# A nanobody interface on a phage head-tail connector protein

## The two chains and the site

The target is a gp6-like head-tail connector protein from a phage associated with Proteiniclasticum, and the sequence shown may be a single domain of it. Connector proteins of this kind help join the phage head to its tail.

Target sequence: MSLKNEPIQYLPMAKDRINVTFSHRDEDIKRMIAEAMVKIRAWVGQIDFDPESDVSDTVGILANEMLLDYVRYKWNGSGQYFMQEHRPAILTLQMEVAKRDKKK

Starting nanobody: QVQLVESGGGLVQAGGSLRLSCAASGSFFMVILMGWYRQAPGKQRELVAAIYSSGYTKYADSVKGRFTISRDNAKNTVYLQMNSLKPGDTAVYYCNLLVIQGVELVNYWGQGTQVTVSS

Computed backbone of the complex, before any changes:
């Protein structure tokens, strides 16, 4: 679709979130980013992932935080707890997606 | 429930520097965005700088290269380093915090801190 949905664009930010400076696990981290994109879309519907989303793009900025924290949970072996512990964020993002779609 | 504590404003000569800080505390689920806005008398409040939860930053064109936004994630504190200040930077500067609270996006605003740049 567009370059903005590419997992590689999040790799530096994801590594920063999990405090990683080495590169030999980059493919694993990219897989976690891709998994985050799939999971978030399953929870909230079709959205674009753009790490440089504008301050006015509430869907984009919420999706970015959710993606990065998902990677952190997976990296720490806690992926099974993400959805329940982030239910407020998932519901909020669902509401913002609905608002966006209503305007269209 | 959320409190913003701003500091660092004041009077400075043109060419000088100031560092603003804003600490966020209270009960919220997640910080999404932190930023600084400013408002001069008779003008609309404008974005000066924002820092995303991802770490990316945005700046107003008028401050690029002179101002630097940064944050301390552990303290939920945002900073604005203002260098090469000009009289046109004179304004009240407001800290802004966009958070998830409950299941809503909520903006919180600081009370503002005066920055005055004399020629």
């Amino acid at each position: 679709m567009s370059l903005k949905n590419e997992p590689i664009q999040y790799l530096p930010m994801a590594k920063d979130r999990i405090n990683v400076t080495f590169s030999h696990r980059d493919e694993d981290i990219k897989r976690m980013i891709a998994e985050a994109m799939v999971k978030i879309r399953a929870w909230v519907g079709q959205i674009d992932f753009d790490p440089e989303s504008d301050v006015s793009d509430t869907v984009g900025i919420l999706a970015n935080e959710m993606l990065l924290d998902y990677v952190r949970y997976k990296w720490n072996g806690s992926g099974q707890y993400f959805m329940q512990e982030h239910r407020p964020a998932i519901l909020t993002l669902q509401m913002e997606v609905a608002k966006r779609d209503k305007k269209k | 429930q959320v409190q913003l504590v701003e500091s660092g404003g004041g009077l400075v000569q043109a060419g000088g520097s100031l560092r603003l800080s804003c600490a966020a505390s209270g009960s919220f689920f997640m910080v999404i965005l932190m930023g600084w806005y400013r408002q001069a008398p008779g003008k609309q409040r404008e974005l000066v700088a924002a820092i995303y939860s991802s770490g990316y930053t945005k700046y107003a064109d008028s401050v690029k290269g002179r101002f630097t936004i940064s944050r301390d994630n552990a303290k939920n504190t945002v900073y604005l380093q203002m260098n090469s200040l000009k009289p046109g930077d004179t304004a009240v500067y407001y800290c802004n915090l966009l958070v998830i609270q409950g299941v809503e996006l909520v903006n919180y605003w600081g009370q503002g801190t005066q920055v005055t740049v004399s020629s």

Residues are numbered sequentially along each chain, not by an antibody scheme. Every structure and every effect on binding discussed here is a computer prediction; none has been measured.

The site on the target combines helical segments, which present Met13, Arg17, Thr58, Ile61, Leu62, Glu65, Leu68, His86, Pro88, Ala89, Thr92 and Glu96, with a loop running from Pro51 to Val55. It is a largely nonpolar surface edged with acidic residues.

In the starting model, CDR1 of the binder sets Phe29 on the target's His86 and Pro88, Met30 on Glu65, Ile32 on Ile61, Leu62 and Glu65, and Leu33 on Val55. In CDR2, the binder's Tyr52 packs on Val55 and Ile61, and its side chain hydrogen-bonds to the target backbone at Ser53 and Val55. Binder Ser53 hydrogen-bonds to Glu65, Tyr56 packs on Met13 and Glu52, and Lys58 forms a salt bridge with Asp54. In CDR3, Ile100 covers Leu62, Ala89 and Thr92, Val103 lies on Pro88 and Leu91, and Leu105 fills the space by Thr58, Leu62 and Glu96. Each trial below modifies the best design so far.

## CDR3 and its neighbors in CDR1 and CDR2

Trial 1 makes one mutation, G102V, in CDR3. Gly102 makes only marginal contact with the target's Pro88 and Thr92. With G102V, the binder is predicted to grip the target about as well as before, and the starting design is kept. Val102 still only grazes Pro88, while the binder's Leu98 now packs on Ile61. The added side chain probably matters little because it finds almost nothing to touch.

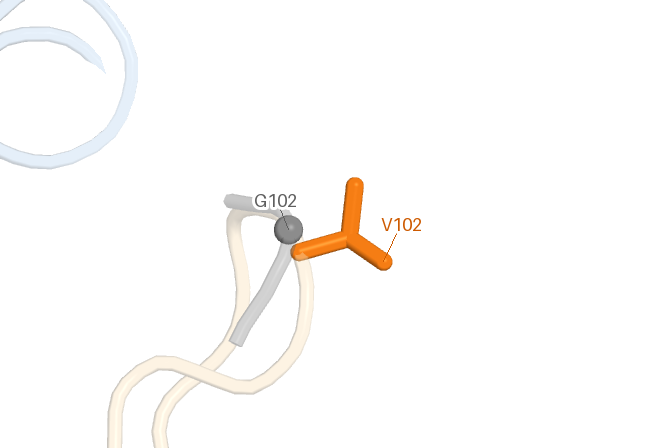
Close-up of G102V, with the old side chain in gray and the new one in orange; target residues are blue in these views, but none is close enough to be drawn here. Each close-up shows one of several predicted models, with close polar atoms joined by dashes; the text counts only contacts that most of the models share.

Trial 2 combines I32V in CDR1 with L98D in CDR3. Ile32 packs on the target's Ile61, Leu62 and Glu65; Leu98 lies at the margin of Ile61. In terms of binding the target, the pair presumably makes the binder far inferior to the best design so far, which stands. The variant cannot be placed reliably, so its contacts are unknown. A charged Asp98 near nonpolar Ile61 is a plausible liability, though the two mutations are not separated.

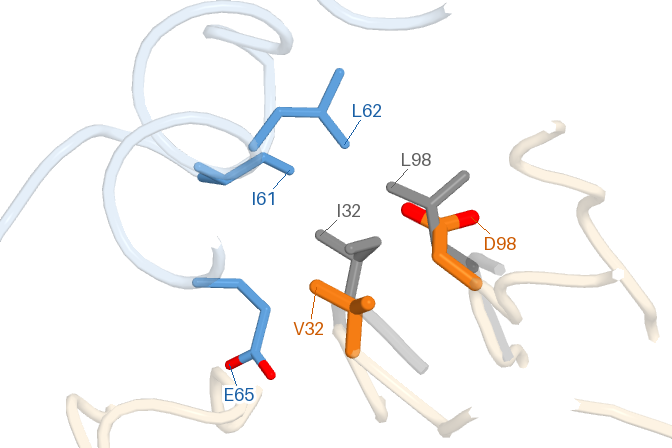
Close-up of I32V and L98D, laid onto the earlier design's pose, with the target's Ile61, Leu62 and Glu65.

Trial 3 carries K58N in CDR2 with G102N and L105Y in CDR3. Lys58 holds a salt bridge with the target's Asp54, Gly102 is peripheral, and Leu105 packs on Thr58, Leu62 and Glu96. For the binder carrying all three, association with the target is predicted to be strongly disfavored relative to the best design so far, which is retained. No trustworthy interface emerges. Asn58 has no charge to pair with Asp54, which may contribute, but the share of each mutation is unresolved.

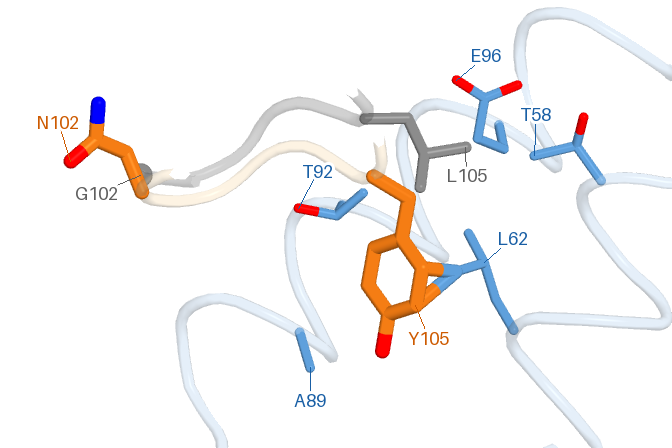
Close-up of L105Y and G102N, with the target's Thr58, Leu62, Ala89, Thr92 and Glu96.

## CDR1 and the center of CDR2

Trial 4 changes three CDR1 residues: F29L, M30N and L33F. Phe29 packs on the target's His86 and Pro88, Met30 on Glu65, and Leu33 on Val55. Taken alone, this triple variant may well bind the target less tightly than the best design so far, so it is set aside. Its modelled position is too uncertain to read contacts from. Leu29 lacks the aromatic ring that faced His86 and Pro88, a possible but unisolated cause.

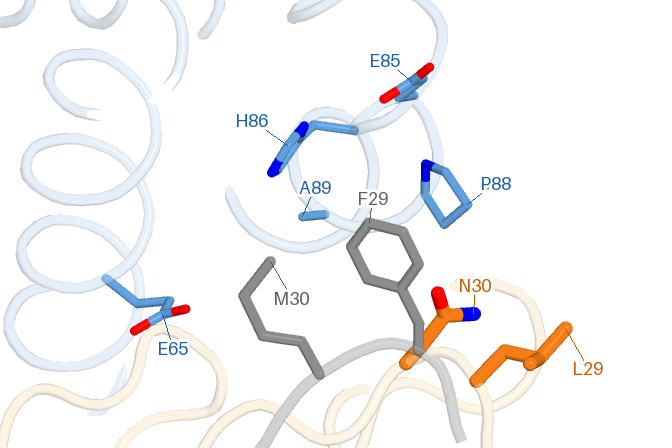
Close-up of F29L and M30N, with the target's Glu65, Glu85, His86, Pro88 and Ala89.

Trial 5 pairs I32R with Y52N. Ile32 covers the target's Ile61, Leu62 and Glu65. Tyr52 packs on Val55 and Ile61 while its side chain hydrogen-bonds to the backbone of the target's Ser53 and Val55. With I32R and Y52N, this binder is predicted to grip the target much worse, and the best design so far does not change. The new contacts are not defined. Both replacements put polar side chains against nonpolar surface, which probably costs packing; which one hurts more is unclear.

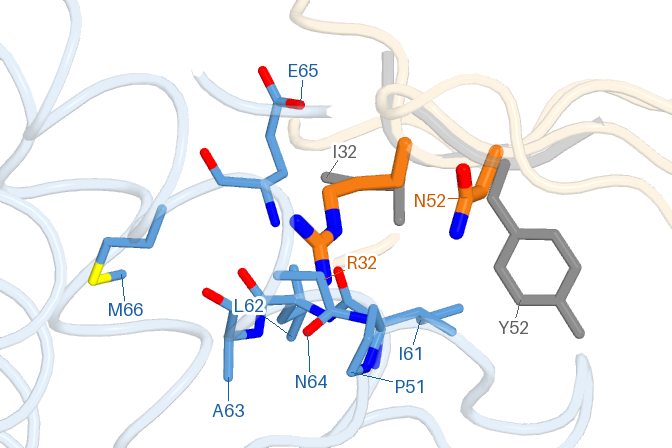
Close-up of Y52N and I32R, laid onto the earlier design's pose, with the target's Pro51, Ile61, Leu62, Ala63, Asn64, Glu65 and Met66.

Trial 6 joins M30G to Y52F. Met30 rests on the target's Glu65, and Tyr52 has the packing and backbone hydrogen bonds just described. In terms of binding the target, M30G with Y52F presumably makes the binder far inferior to the best design so far, and neither mutation is kept. The model does not settle on a dependable arrangement. Gly30 has no side chain with which to meet Glu65, a likely loss, but this trial cannot separate it from the loss of the tyrosine hydroxyl.

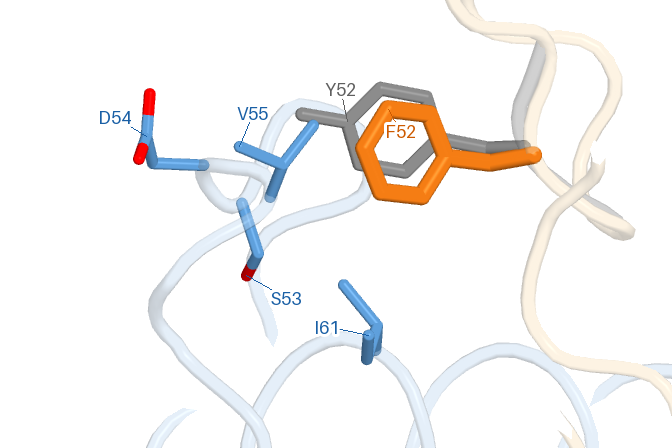
Close-up of Y52F, laid onto the earlier design's pose, with the target's Ser53, Asp54, Val55 and Ile61.

Trial 7 introduces F29D in CDR1 and L105I in CDR3. Phe29 packs on the target's His86 and Pro88, Leu105 on Thr58, Leu62 and Glu96. For the binder carrying F29D and L105I, association with the target is predicted to be heavily disfavored relative to the best design so far, which remains in place. Contacts for the pair cannot be assigned. Replacing an aromatic ring with a small charged group is the more drastic change and so the likelier cause, but this is not proven.

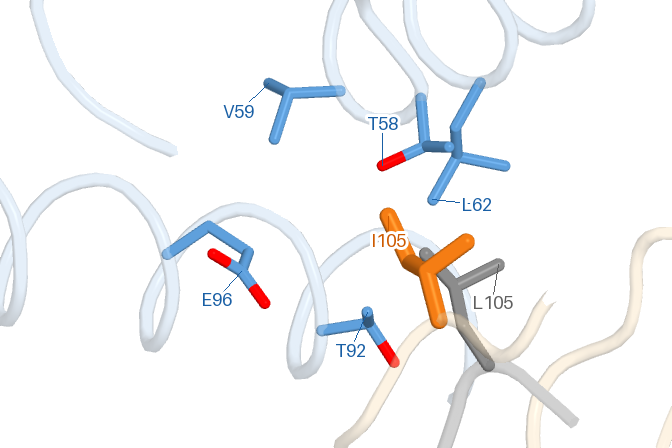
Close-up of L105I, with the target's Thr58, Val59, Leu62, Thr92 and Glu96.

Trial 8 brings together L33Y, I100Q and G102N. Leu33 packs on the target's Val55, Ile100 on Leu62, Ala89 and Thr92, and Gly102 sits at the edge. Taken alone, this variant may well bind the target far less tightly than the best design so far, and it goes no further. Its placement is unreliable. Gln100 offers a polar group to mostly nonpolar neighbors, a reasonable suspect among three.

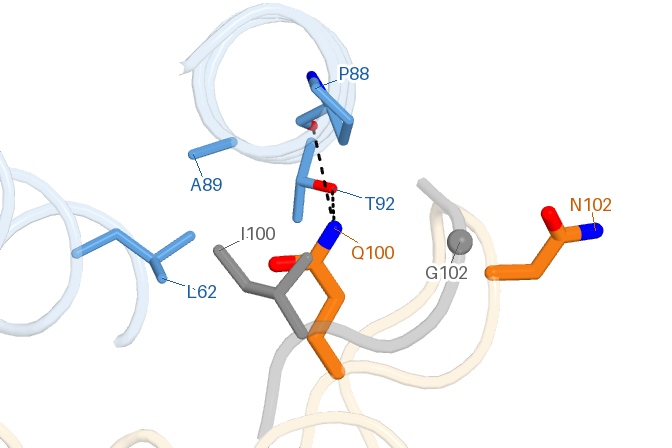
Close-up of I100Q and G102N, with the target's Leu62, Pro88, Ala89 and Thr92.

Trial 9 combines L33F, S53D and L105R. Leu33 lies on the target's Val55, the binder's Ser53 hydrogen-bonds to Glu65, and Leu105 packs on Thr58, Leu62 and Glu96. With these mutations, the binder is predicted to grip the target much worse, leaving the best design so far as it was. No firm contacts can be described. Asp53 would bring negative charge toward the acidic Glu65, a probable penalty, although the other two changes may also matter.

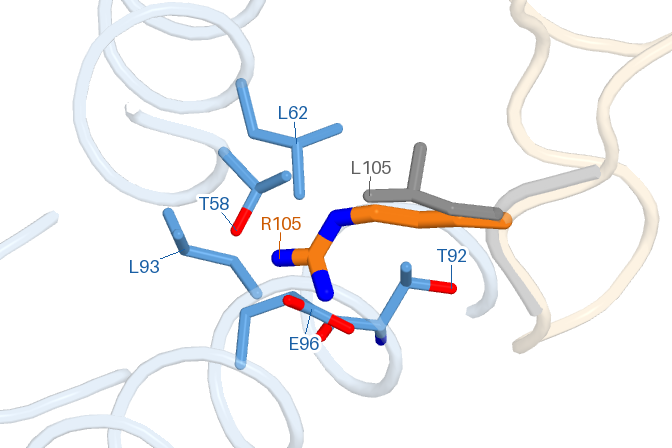
Close-up of L105R, laid onto the earlier design's pose, with the target's Thr58, Leu62, Thr92, Leu93 and Glu96.

## Around Glu65, Met13 and the 51–55 loop

Trial 10 pairs M30K with Y52F. Met30 packs on the target's Glu65; Tyr52 packs on Val55 and Ile61, with side-chain hydrogen bonds to the backbone of Ser53 and Val55. In terms of binding the target, M30K with Y52F presumably makes the binder far superior to the best design so far, and both mutations are carried forward. Lys30 forms salt bridges with Glu65 and Asp69, despite the nearby like charge of the target's Arg72. Phe52 packs on Asp54, Val55 and Ile61. Contacts from Leu33 to Val55 and Val103 to Pro88 disappear. The new charge pairing probably helps: Gly30, tried with the same Phe52, fared very differently.

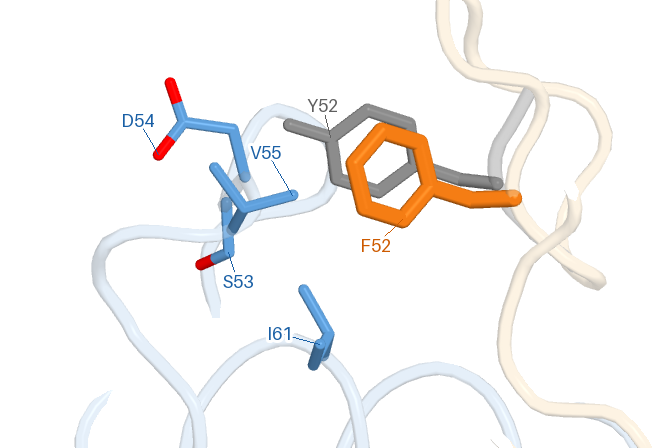
Close-up of Y52F, with the target's Ser53, Asp54, Val55 and Ile61.

Trial 11 starts from that improved design and makes K30Q, F52L and S54K. Lys30 has its salt bridges to Glu65 and Asp69, Phe52 packs on the target's Asp54, Val55 and Ile61, and the binder's Ser54 touches Met13. For the binder carrying these three, association with the target is predicted to be strongly disfavored relative to the best design so far, which is unchanged. The resulting interface is undefined. Gln30 is neutral and cannot form the salt bridges, one likely cost among changes that remain entangled.

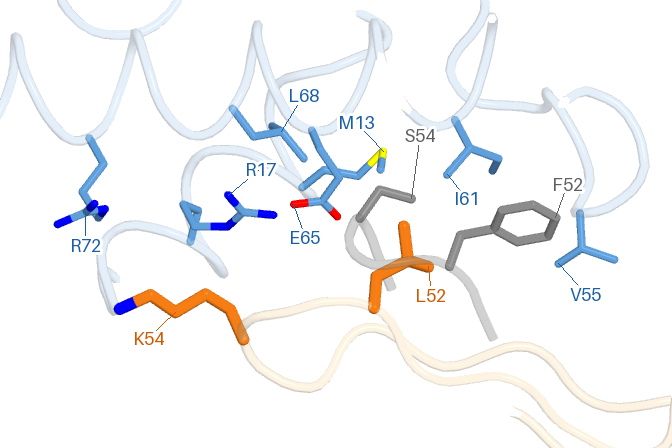
Close-up of F52L and S54K, with the target's Met13, Arg17, Val55, Ile61, Glu65, Leu68 and Arg72.

Trial 12 tests S54R by itself. Ser54 of the binder packs on the target's Met13. Taken alone, the S54R variant may well bind the target far less tightly than the best design so far, which keeps its serine. There is no dependable pose to inspect. Since only one residue changes, the predicted loss belongs to Arg54; a long, charged side chain is probably too bulky for this place.

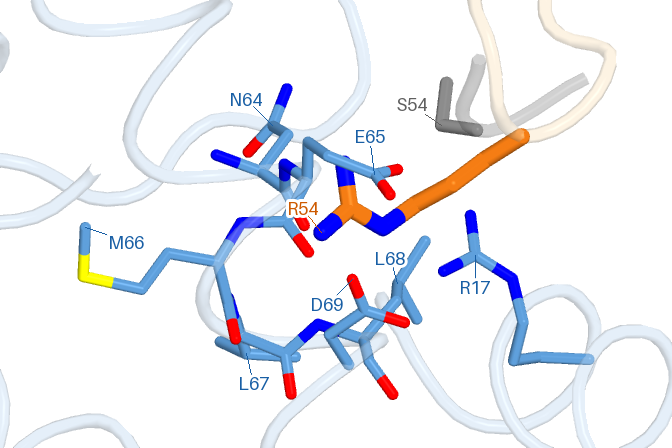
Close-up of S54R, laid onto the earlier design's pose, with the target's Arg17, Asn64, Glu65, Met66, Leu67, Leu68 and Asp69.

Trial 13 couples Y56R with L98E. Tyr56 now packs on the target's Glu52, and Leu98 skims Ile61. With Y56R and L98E, this binder is predicted to grip the target much worse, so the best design so far is retained. The binder settles in a different pose: Arg56 forms a salt bridge with Asp16 and hydrogen bonds to Asn19 and the backbone of Asp16, while Glu98 pairs with Lys15 but lies near the like-charged Asp26. Attractive charges evidently do not guarantee a favorable prediction, and the contacts do not show which mutation is responsible.

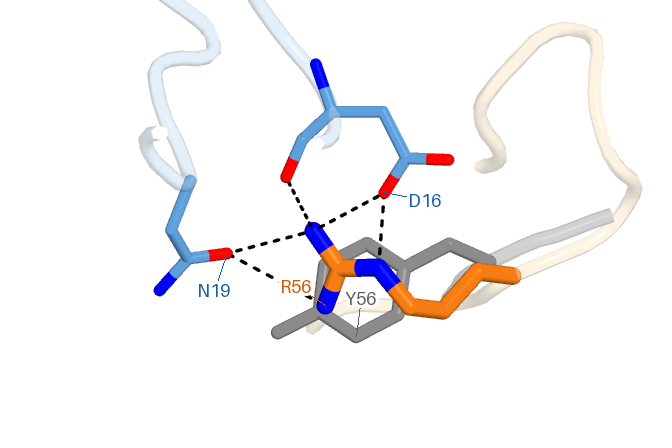
Close-up of Y56R, with the old binder laid onto the new pose and the target's Asp16 and Asn19.

## The aromatic position at 29 and the rest of the paratope

Trial 14 makes F29Y alone. Phe29 packs on the target's His86 and Pro88. In terms of binding the target, F29Y presumably makes the binder superior to the best design so far, and Tyr29 is carried forward. Its side chain hydrogen-bonds to the backbone of Glu85, and it packs on Pro88 and Ala89. Elsewhere, Leu47 gains Val55, Phe52 gains Glu65, and the binder's Ser54 gains a backbone hydrogen bond to Glu65; Lys30 loses its contacts with Glu65, and Ile32 loses Ile61. Tyrosine probably helps by adding a polar contact while remaining aromatic.

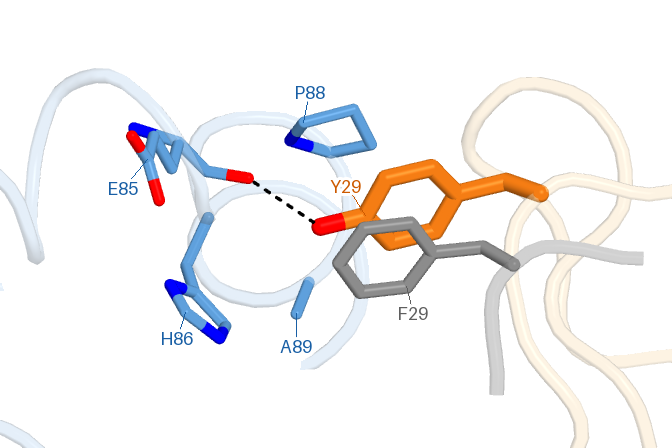
Close-up of F29Y, with the target's Glu85, His86, Pro88 and Ala89.

Trial 15 combines I32T, S54D and E104S. Ile32 packs on the target's Leu62; Ser54 hydrogen-bonds to Glu65 through both backbone and side chain and packs on Leu68; Glu104 is marginal to Thr92. For the binder carrying this set, association with the target is predicted to be greatly disfavored relative to the best design so far, which stays. Its contacts cannot be resolved. Asp54 would place a negative charge by Glu65, a likely but unisolated problem.

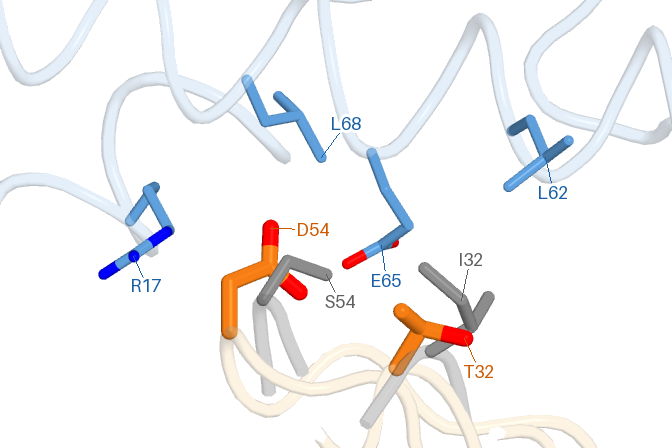
Close-up of S54D and I32T, laid onto the earlier design's pose, with the target's Arg17, Leu62, Glu65 and Leu68.

Trial 16 makes Y56N alone. Tyr56 packs on the target's Met13. Taken alone, the Y56N variant may well bind the target less tightly than the best design so far, so Tyr56 remains. Asn56 hydrogen-bonds through its side chain to the backbone of Pro51. Lys30 regains its packing and salt bridge with Glu65, and Ile32 regains Ile61, but Phe52 and Ser54 lose their contacts with Glu65. The smaller, neutral Asn56 probably offers too little surface to replace the tyrosine.

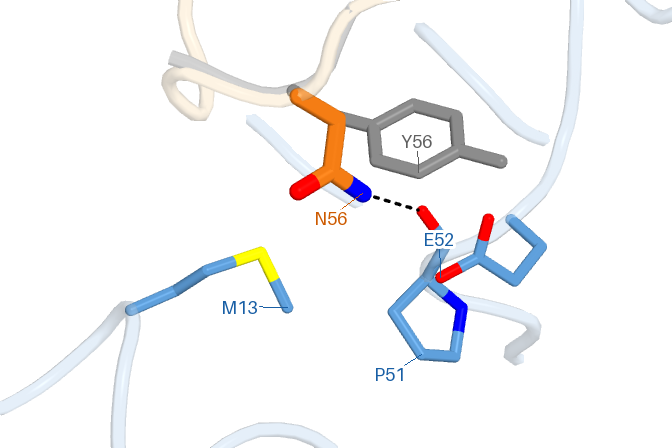
Close-up of Y56N, with the old binder laid onto the new pose and the target's Met13, Pro51 and Glu52.

Trial 17 joins S53G, I100L and G102R. The binder's Ser53 hydrogen-bonds to the target's Glu65 through backbone and side chain, Ile100 packs on Ala89 and Thr92, and Gly102 merely brushes Pro88. With this trio, the binder is predicted to grip the target much worse, and none of it is adopted. The interface is again unresolved. Gly53 cannot make the side-chain hydrogen bond to Glu65, one possible reason among several.

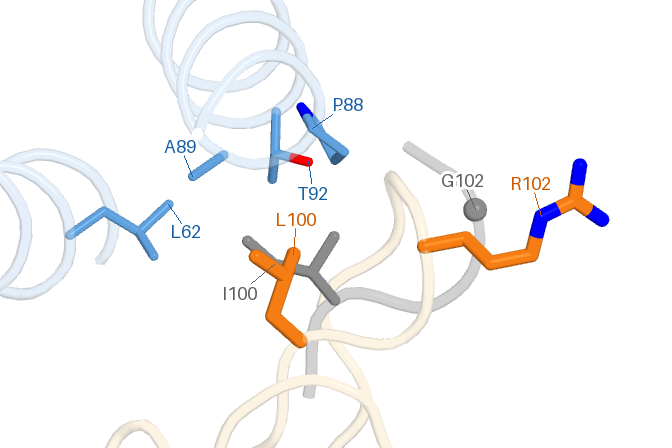
Close-up of I100L and G102R, with the target's Leu62, Pro88, Ala89 and Thr92.

Trial 18 makes Y29W, S54T and Y56R. Tyr29 packs on the target's Pro88 and Ala89 and hydrogen-bonds to the backbone of Glu85. Ser54 has its hydrogen bonds to Glu65 and packing on Leu68, while Tyr56 lies on Met13. In terms of binding the target, the three presumably make the binder superior to the best design so far, and all are carried forward. Trp29 covers His86, Pro88 and Ala89; Thr54 packs on Met13, Asn64 and Leu68; Arg56 forms a salt bridge with Glu52 and hydrogen-bonds to the backbone of the target's Ser53. Lys30 recovers its contacts with Glu65, and Ile32 its packing on Ile61. Phe52 loses Glu65, Lys58 a hydrogen bond to the Ser53 backbone, and Val103 its packing on Pro88. Broader packing and the new charge pair probably both help, but their shares are unknown.

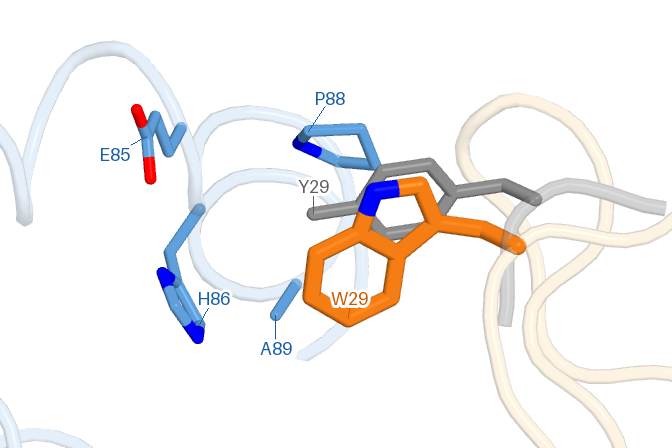
Close-up of Y29W, with the target's Glu85, His86, Pro88 and Ala89.

Trial 19 makes F52Y alone. Phe52 packs on the target's Asp54, Val55 and Ile61. For the binder carrying F52Y, association with the target is predicted to be disfavored relative to the best design so far, so Phe52 stays. Tyr52 hydrogen-bonds through its side chain to the backbone of Val55 but no longer packs on that residue; Leu47 also loses Val55, and Lys58 its packing on Asp54. The hydrogen bond probably does not repay the lost nonpolar contact.

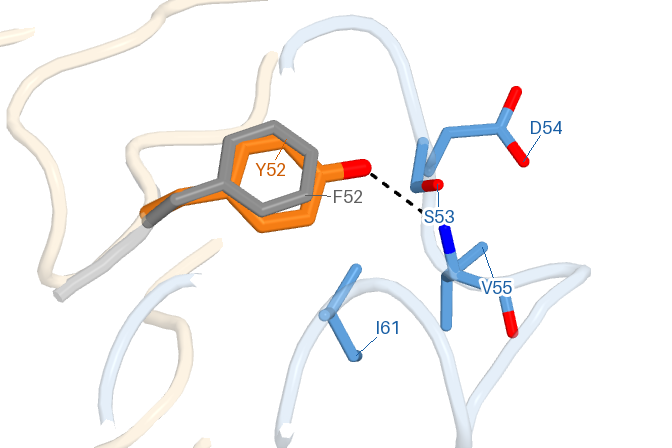
Close-up of F52Y, with the target's Ser53, Asp54, Val55 and Ile61.

## What this target asks of a binder

The best design overall is the one from trial 18. It differs from the start by F29W, M30K, Y52F, S54T and Y56R, is predicted to bind far better than the start, and has a confidently modelled interface.

Final design: QVQLVESGGGLVQAGGSLRLSCAASGSFWKVILMGWYRQAPGKQRELVAAIFSTGRTKYADSVKGRFTISRDNAKNTVYLQMNSLKPGDTAVYYCNLLVIQGVELVNYWGQGTQVTVSS

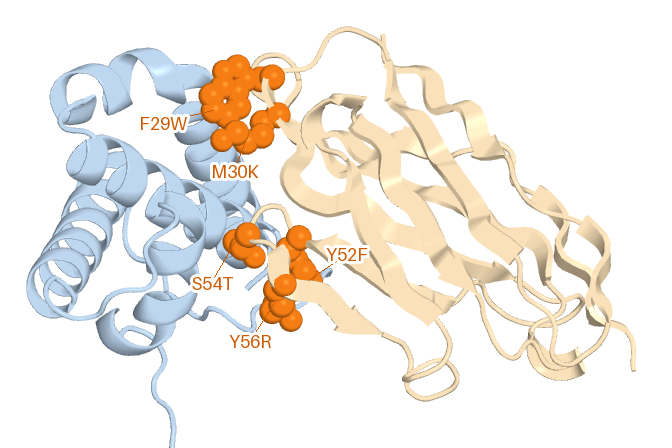
The whole final complex, with the target in pale blue, the binder in pale orange, and the side chains that differ from the start as orange spheres.

The predictions favor a binder that covers the nonpolar surface and answers its acidic rim with well-placed positive charge. Position 29 wants an aromatic side chain over His86, Pro88 and Ala89: tyrosine improves on phenylalanine by itself, and tryptophan does well in company, whereas leucine and aspartate appear only in losing combinations. Position 30 suits lysine, which can pair with Glu65 and Asp69. Position 52 favors phenylalanine against Val55 and Ile61; in the later design, tyrosine alone is worse.

Position 54 appears to need a small, uncharged residue. Arginine alone is strongly disfavored, and lysine and aspartate fail in combinations, while threonine belongs to the best design. Position 56 is less settled: asparagine alone is worse than tyrosine, and arginine appears in both a losing pair and the winning trio, so its value seems to depend on its surroundings.

Several original residues are best kept, though mostly on evidence from combined mutations. Ile32, Ile100 and Leu105 supply nonpolar packing around Ile61, Leu62, Ala89 and Thr92; Leu33 and Leu47 meet Val55; binder Ser53 hydrogen-bonds to Glu65; and Lys58 pairs with Asp54. Position 102 tolerates valine but gains nothing clear from it. The main things to avoid are charged or strongly polar side chains against the nonpolar center, negative charge near Glu65, and bulk at position 54.